The target is a DUF177 domain-containing protein from Alphaproteobacteria.

Target sequence: MYHLPLEFSRPLDVTRVPPQGSTEKISAEAEECAALAVRFGLPAIHGLTAELQVSRWRGEGLKIKGRFTLDLEQTCVVSLEIFRSTLTDTFESYFLPAKAAAGADEAAIEEGDAEPFENGIIDMGEVVAEAAALVLDPYPRKPGVTFADVVDTGASPDEPAQSNPFAELRRLKEGKG

Starting minibinder sequence: MTRWERFRERIRILKAPKAALERRGGGNPRALAQLDRQIAFFARRLSRRQPEPDRRELEELAQ

Folding the sequences together gives this model.
């Protein structure tokens, strides 16, 4: 198997994190943005920046609390036009060393309370890329384009969205029979 | 929800719009490519954690 380098790599040496924690700021450079855009299948990424609060957790583990901003282009699923948008979100992640994953540490990793890391390294770029990927819009629509907005892509509007009284009308308008 | 369950759920979320776009005649290949690459992103991560079990799971998720 051919090994490819990571698109946006910011290794954090876990052993160098002070007892009181640290704040890390990372920002993808133009070439890294281009590579991430290819990875996610996006027309472009213009920026990915994050501020991470790193603190000790559970002895040899770490907690990372982050906030990121992703400036990207997407292809509208309705109009086929490329449009630019900005996503900002926060996340929290917990990490334990995989090497010590016998006993209690193995259980926490199996339960999904913690992510394993190897060789004392957590790649902050990959942590942020993963967090961003989880919030990408699966039905990207350019603002002002609404042709598929109520039936195929949304949650059922008759229950969870009392503030959305038009959803039931959209279902009737499309003709149930 | 665990990290692995979030990845699996994300793949399911992405497959629904992919199927919808394919039913509409597949006229939006860029949107399909976006969905496919995002699915692959999470499938690869699931594969890297457990090499042998992940291959079977990856094949199922990729289909």
């Amino acid at each position: 198997m051919y090994h490819l380098p990571l698109e946006f790599s910011r290794p954090l040496d876990v052993t160098r994190v002070p007892p009181q924690g640290s704040t890390e700021k990372i920002s993808a450079e133009a070439e890294e943005c281009a590579a991430l855009a290819v990875r996610f299948g996006l027309p472009a990424i213009h920026g990915l920046t994050a501020e991470l609060q790193v603190s000790r957790w559970r002895g040899e583990g770490l907690k990372i609390k982050g906030r990121f901003t992703l400036d990207l282009e997407q292809t509208c699923v309705v109009s086929l036009e490329i449009f630019r948008s900005t996503l900002t979100d926060t996340f929290e992640s917990y990490f334990l060393p995989a090497k010590a994953a016998a006993g209690a540490d193995e259980a926490a990793i199996e339960e999904g309370d913690a992510e394993p890391f190897e060789n004392g390294i957590i790649d902050m770029g990959e942590v942020v890329a993963e967090a961003a990927a989880l919030v990408l819009d699966p039905y990207p629509r350019k603002p002002g384009v609404t042709f598929a907005d109520v039936v195929d892509t949304g949650a059922s509007p008759d229950e969870p969205a009392q503030s959305n009284p038009f959803a039931e009308l959209r279902r009737l308008k499309e003709g149930k029979g | 929800m665990t990290r692995w369950e979030r990845f699996r759920e994300r793949i399911r979320i992405l497959k629904a719009p992919k199927a919808a776009l394919e039913r509409r005649g597949g006229g939006n290949p860029r949107a399909l490519a976006q969905l496919d690459r995002q699915i692959a992103f999470f499938a690869r991560r699931l594969s890297r954690r457990q090499p042998e079990p992940d291959r079977r799971e990856l094949e199922e998720l990729a289909q």

All structures and binding outcomes described here come from computation, not from experiment.

## Mutant 1: A31Q

A31Q in the binder's second helix reduces predicted binding. The original alanine makes no lasting contact with the target, and the glutamine mutant cannot be placed with confidence. A polar amide may be a poor match for the nearby target residues V77 and L80. The starting design remains the template, the best design so far, on which the next mutant is built.

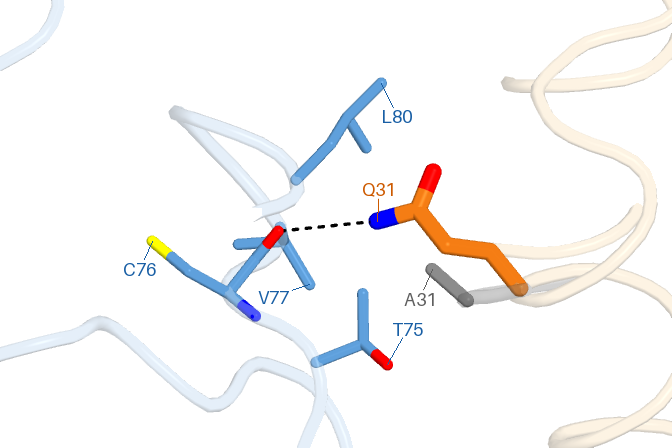
A31Q near target T75, C76, V77 and L80, with the old side chain in gray, the new one in orange and target residues in blue. Only one of the repeated predictions is pictured each time, with dashes for its possible hydrogen bonds; a bond that most other predictions lack is treated as absent in the text.

## Mutant 2: R37A + F42L

With R37A + F42L, both in helix 2, predicted binding is reduced. In the template, R37 lies against target G41, and F42 covers target A133 and L134. The mutant yields no reliable complex. Both substitutions shorten a contacting side chain, so either could be responsible, and neither is kept.

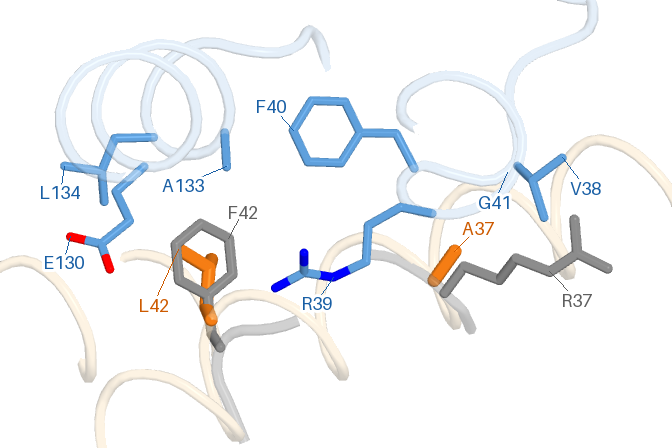
R37A and F42L beside target V38 to G41, E130, A133 and L134.

## Mutant 3: A33R + D54E

A33R + D54E improves predicted binding. Neither position 33 in helix 2 nor position 54 in helix 3 engages the target consistently, before or after, so the contacts do not explain the gain. Both substitutions enter the template.

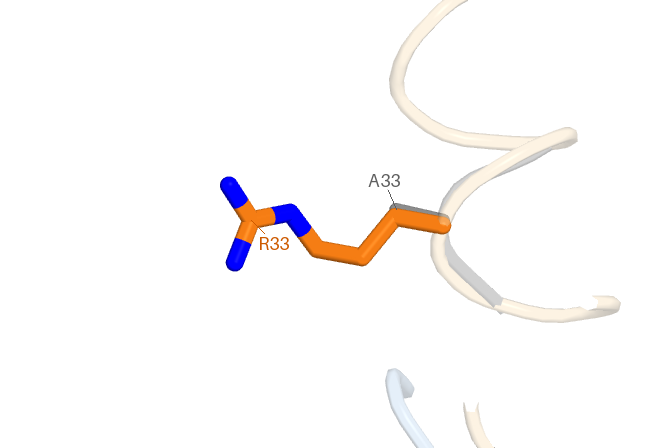
A33R, with no target residue near enough to be drawn.

## Mutant 4: R12E + Q38I

Predicted binding is sharply reduced by R12E + Q38I. Position 12, in helix 1, has no stable target contact in either form. Q38, in helix 2, hydrogen-bonds to the backbone of target F40 and rests against F40 and L136. Isoleucine keeps only the L136 contact, since its side chain cannot form a hydrogen bond.

Binder R10 gains a bond to the backbone of target A133, but the pair is still rejected. The lost F40 bond is the likelier cause, although it is not tested alone.

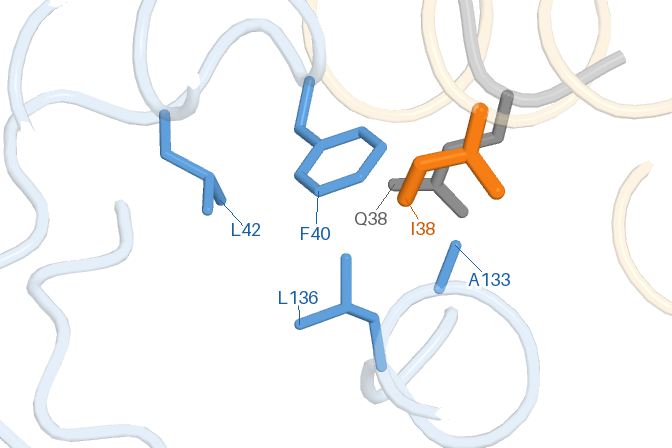
Q38I among target F40, L42, A133 and L136.

## Mutant 5: K15L + A31I

For K15L + A31I, predicted binding is improved. Position 15, in helix 1, forms no persistent contact either way, whereas I31 reaches target V77 and L80, which alanine did not engage. Next door, binder R30 trades simple contact with target T75 for hydrogen bonds to T75 and the L80 backbone, while binder Q34 loses touch with target G41.

Set beside the glutamine of mutant 1, this suggests that the patch prefers a nonpolar side chain, though K15L may contribute too. Both substitutions are carried forward.

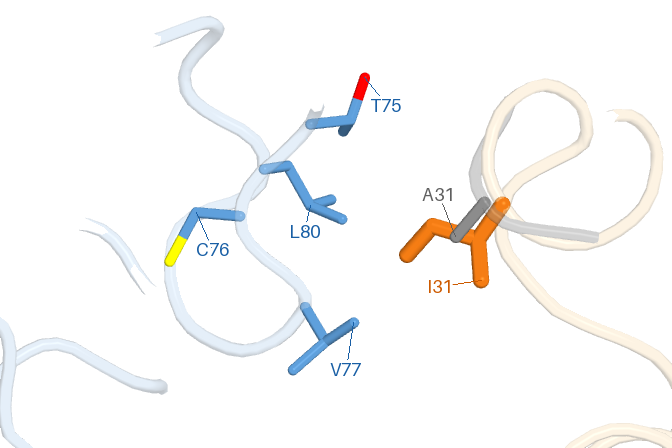
A31I facing target T75, C76, V77 and L80.

## Mutant 6: L35F + R45H

L35F + R45H, in helix 2, greatly reduces predicted binding. Position 35 only grazes target P138 as either residue. R45 forms a salt bridge with target E126, despite lying near the positive target R39. Histidine instead hydrogen-bonds to R39, E126 and E130, and the binder's N-terminus loses contacts with target E110 to G112.

Hydrogen bonds from a mostly neutral histidine may be a poor substitute for a full charge in this acidic region, but the added bulk at 35 could also matter. The template stays as it is.

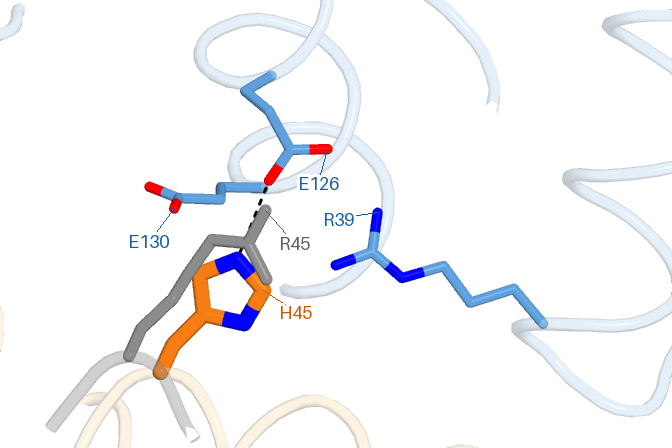
R45H with target R39, E126 and E130.

## Mutant 7: Q34F

The single substitution Q34F in helix 2 improves predicted binding. Glutamine touches only target L42, while phenylalanine spreads across G41, L42 and L136. A broad nonpolar ring probably suits this surface because it covers the leucines and can lie close to a glycine, which has no side chain in the way.

Binder R10 also gains a hydrogen bond to the target A133 backbone, and R30 reaches target I82, though binder L14 and Q38 give up some packing. F34 joins the template.

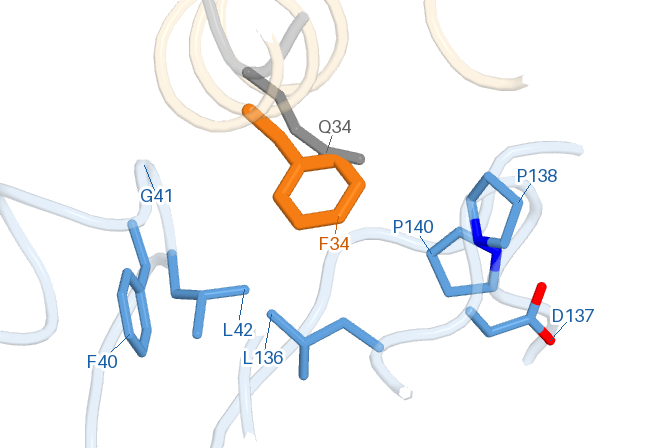
Q34F surrounded by target F40, G41, L42, L136 and P138.

## Mutant 8: F7Y + R12M + A19E

Predicted binding is reduced with F7Y + R12M + A19E, all in helix 1. F7 sits against target E130 and L134, but tyrosine retains only L134, and the salt bridge from binder R3 to E130 disappears. M12 loses arginine's faint contact with target L169, and position 19 stays out of contact. The added hydroxyl at 7 may disturb the fit around E130, though its effect is not isolated. None of the three is retained.

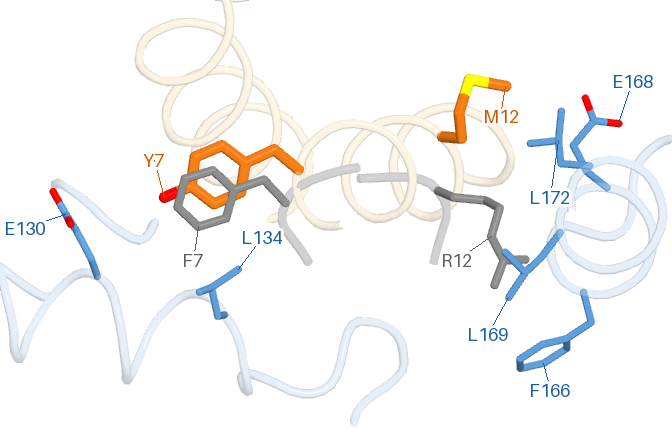
F7Y and R12M with target E130, L134, F166 and L169.

## Mutant 9: R3K

R3K, at the start of helix 1, leaves predicted binding essentially unchanged. Lysine loses arginine's packing against target G112 and E115, yet preserves the salt bridges to E115 and E130 and the main-chain hydrogen bond with G112. The positive charge seems to matter more than the group that carries it. The template keeps R3.

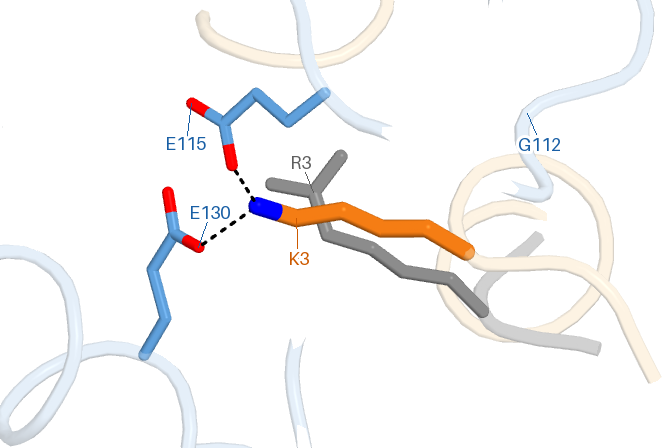
R3K near target G112, E115 and E130.

## Mutant 10: R37K + F42L

R37K + F42L results in reduced predicted binding. Lysine stays against target F40 and G41 and exchanges V38 for R39, losing arginine's hydrogen bond to the V38 backbone. L42 still meets target L134 but no longer A133, and the binder settles in a different position. F42L is shared with mutant 2, which casts suspicion on the loss of the ring without proving it. The pair is dropped.

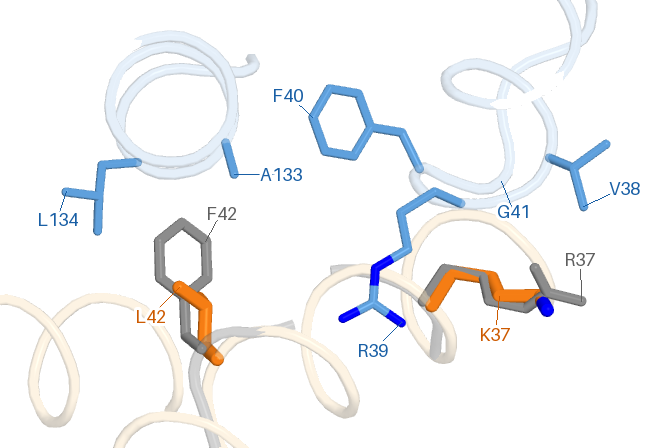
R37K and F42L alongside target V38 to G41, A133 and L134.

## Mutant 11: I13V + L15K + F34L

Combining I13V + L15K + F34L reduces predicted binding severely. In the template, I13 touches target P138, F34 covers target G41, L42 and L136, and L15 has no regular partner. No dependable arrangement emerges for the mutant, so its contacts cannot be read. Shrinking two nonpolar contact residues at once is a plausible cause, and the template is left alone.

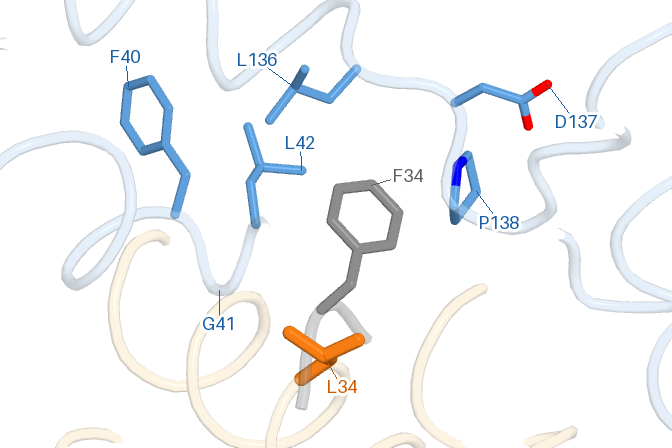
F34L with target F40, G41, L42, L136 and P138.

## Mutant 12: F42A

On its own, F42A reduces predicted binding. Alanine loses the ring's contacts with target A133 and L134, and neighboring binder F41 parts from target F40. Contacts also change elsewhere, with binder R49 reaching target P116 and R3 losing its packing against target E115. This mutant isolates position 42, where a methyl group appears too small to cover the hydrophobic face of the target helix. F42 stays.

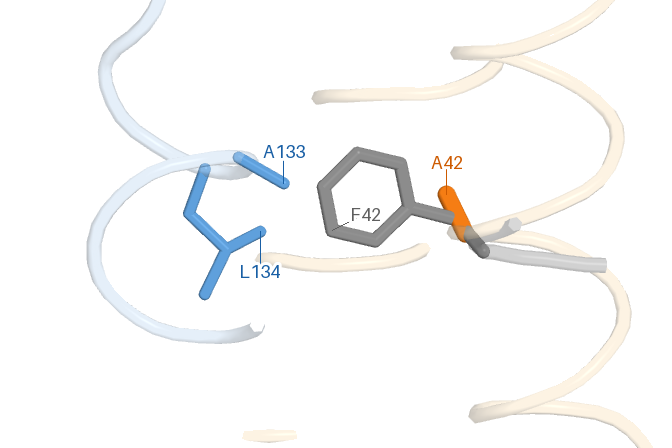
F42A opposite target A133 and L134.

## Mutant 13: R3K + R12E + P17Y

With R3K + R12E + P17Y in helix 1, predicted binding is improved. K3 keeps the salt bridges to target E115 and E130 but leaves G112. Position 12 swaps a glancing contact with target L169 for one with F166, and Y17 meets target Y139, as proline did. The binder repositions, bringing R10 against target P138 and letting R49 hydrogen-bond to the target I109 backbone, while T2 and W4 lose bonds to the target backbone at E111 and E110.

Tyrosine offers Y139 an aromatic partner and restores the backbone NH that proline lacks, which may help. R3K was neutral alone, but the other two substitutions cannot be separated. All three pass into the template, and the tolerance of R12E here points further to Q38I as the liability in mutant 4.

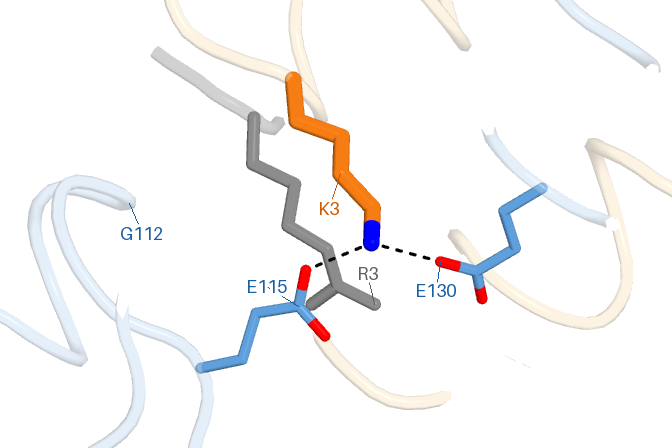
R3K with target G112, E115 and E130.

## Mutant 14: R37K + E54V

Predicted binding is about the same after R37K + E54V. Lysine maintains the contacts with target F40 and G41 and adds R39, while position 54 remains uninvolved. Position 37 thus seems to accept either long basic residue, which makes F42L the more probable culprit in mutant 10. Neither substitution is adopted.

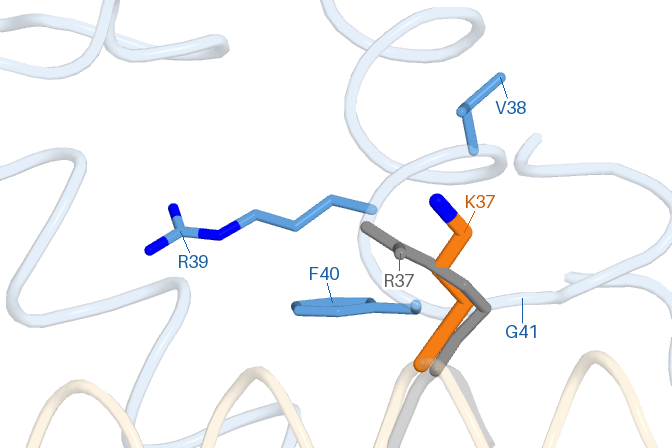
R37K next to target V38, R39, F40 and G41.

## Mutant 15: F42I

F42I reduces predicted binding. Although hydrophobic, isoleucine holds neither of phenylalanine's target partners, A133 and L134. The binder moves, and its R45 exchanges a salt bridge with target E126 for one with E115. Together with the alanine and leucine mutants, this suggests that the site needs the reach and flat face of the ring. The template retains F42.

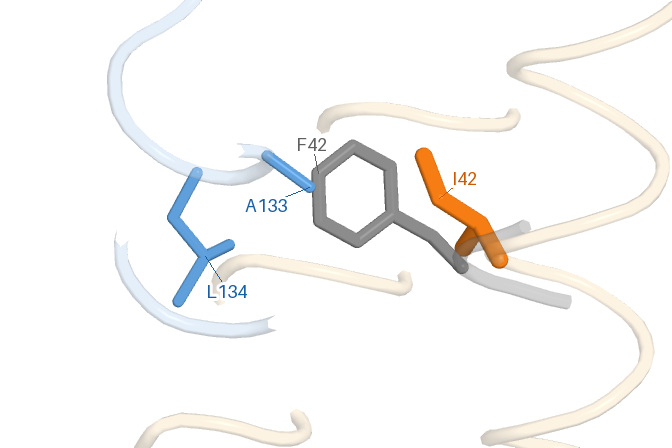
F42I across from target A133 and L134.

## Mutant 16: K3R + I31A

The double reversion K3R + I31A gives reduced predicted binding. R3 recovers its contacts with target G112 and keeps both salt bridges, but A31 only brushes target V77, against which isoleucine was seated. As the binder moves, its R10 loses the hydrogen bond to the target L134 backbone, and both R10 and I13 leave target P138.

Since arginine and lysine were interchangeable in mutant 9, the smaller side chain at 31 is the likely cause. K3 and I31 remain.

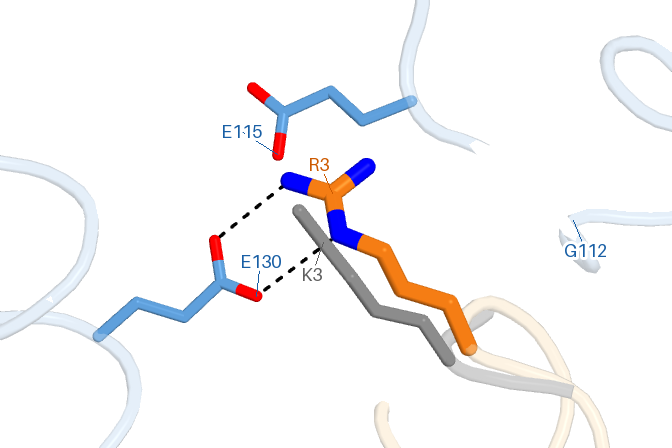
K3R near target G112, E115 and E130, with the old binder superimposed on the new pose.

## Mutant 17: I13M + R23Y + R24L

For I13M + R23Y + R24L, in helix 1, predicted binding is reduced. Methionine keeps isoleucine's contacts with target P138 and Y139. Y23 finds target L172, where arginine had no partner, and L24 meets target E168 in place of arginine's marginal contacts with S156 and E159. The binder's placement changes and its T2 leaves target G112, but the contacts offer no clear reason for the decline. These substitutions are discarded.

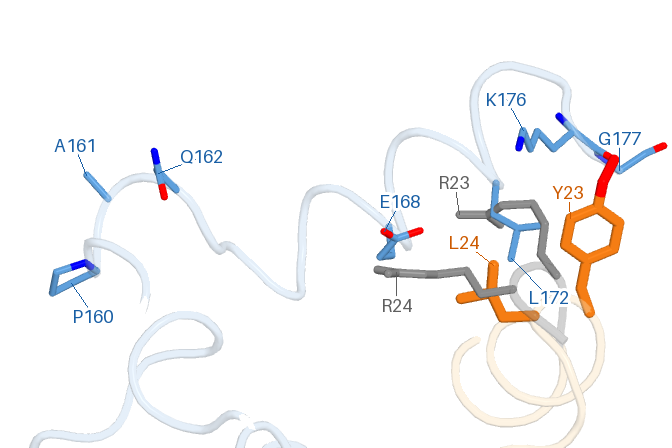
R23Y and R24L near target P160, Q162, E168 and L172.

## Mutant 18: R10Q + Q38D

R10Q + Q38D strongly reduces predicted binding. In the template, R10 hydrogen-bonds to the target backbone at A133, L134 and L136 and lies against L134 and P138, while Q38 bonds to the target F40 backbone. The mutant's placement is too uncertain to interpret. Glutamine lacks arginine's reach and charge, and aspartate has no side-chain hydrogen to donate, so either could undo these backbone interactions. Neither is kept.

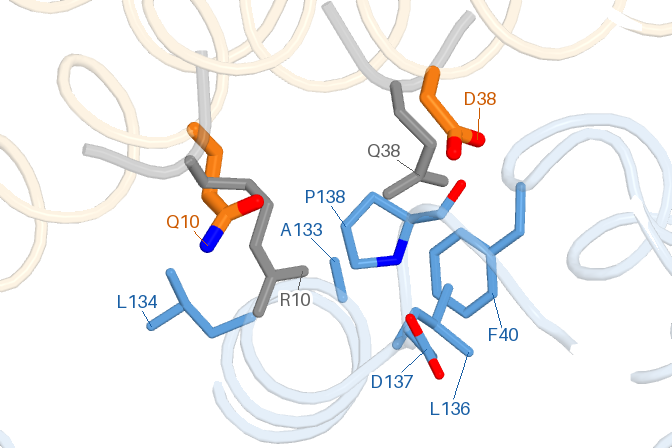
R10Q and Q38D with target F40, A133, L134, L136 and P138.

## What the target asks of a binder

The best design is mutant 13, which carries R3K + R12E + K15L + P17Y + A31I + A33R + Q34F + D54E. Its complex is modelled with confidence, and its predicted binding is greatly improved over the start.

Final sequence: MTKWERFRERIEILLAYKAALERRGGGNPRILRFLDRQIAFFARRLSRRQPEPERRELEELAQ

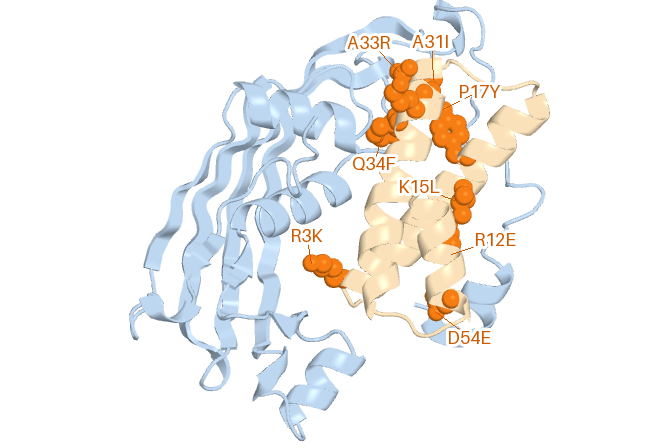
The final complex, with the target in pale blue, the binder in pale orange and side chains that differ from the start as orange spheres.

The predictions favor large nonpolar side chains along the binder's second helix. The clearest evidence is for phenylalanine at 34, over target G41, L42, L136 and P138, and at 42, over target A133 and L134. Isoleucine at 31 appears to suit target V77. Binder F7 and F41 add to the packing around target E130, A133 and L134, and I13 and Y17 meet target Y139, though their individual contributions are untested.

Around this core, the models favor hydrogen-bond donors that reach the target backbone: R10 at A133 to L136, Q38 at F40, and R30 at L80. Positive charge suits the acidic patch, with lysine or arginine at 3 for target E115 and E130, and arginine at 45 for E126 and E130. Position 37 appears to take either basic residue.

The predictions argue against smaller aliphatic residues at 42 and against alanine or glutamine at 31. They also advise caution in replacing R10, F34, Q38 or R45, since each of the largest predicted losses involves at least one of these residues, although always in company with another substitution.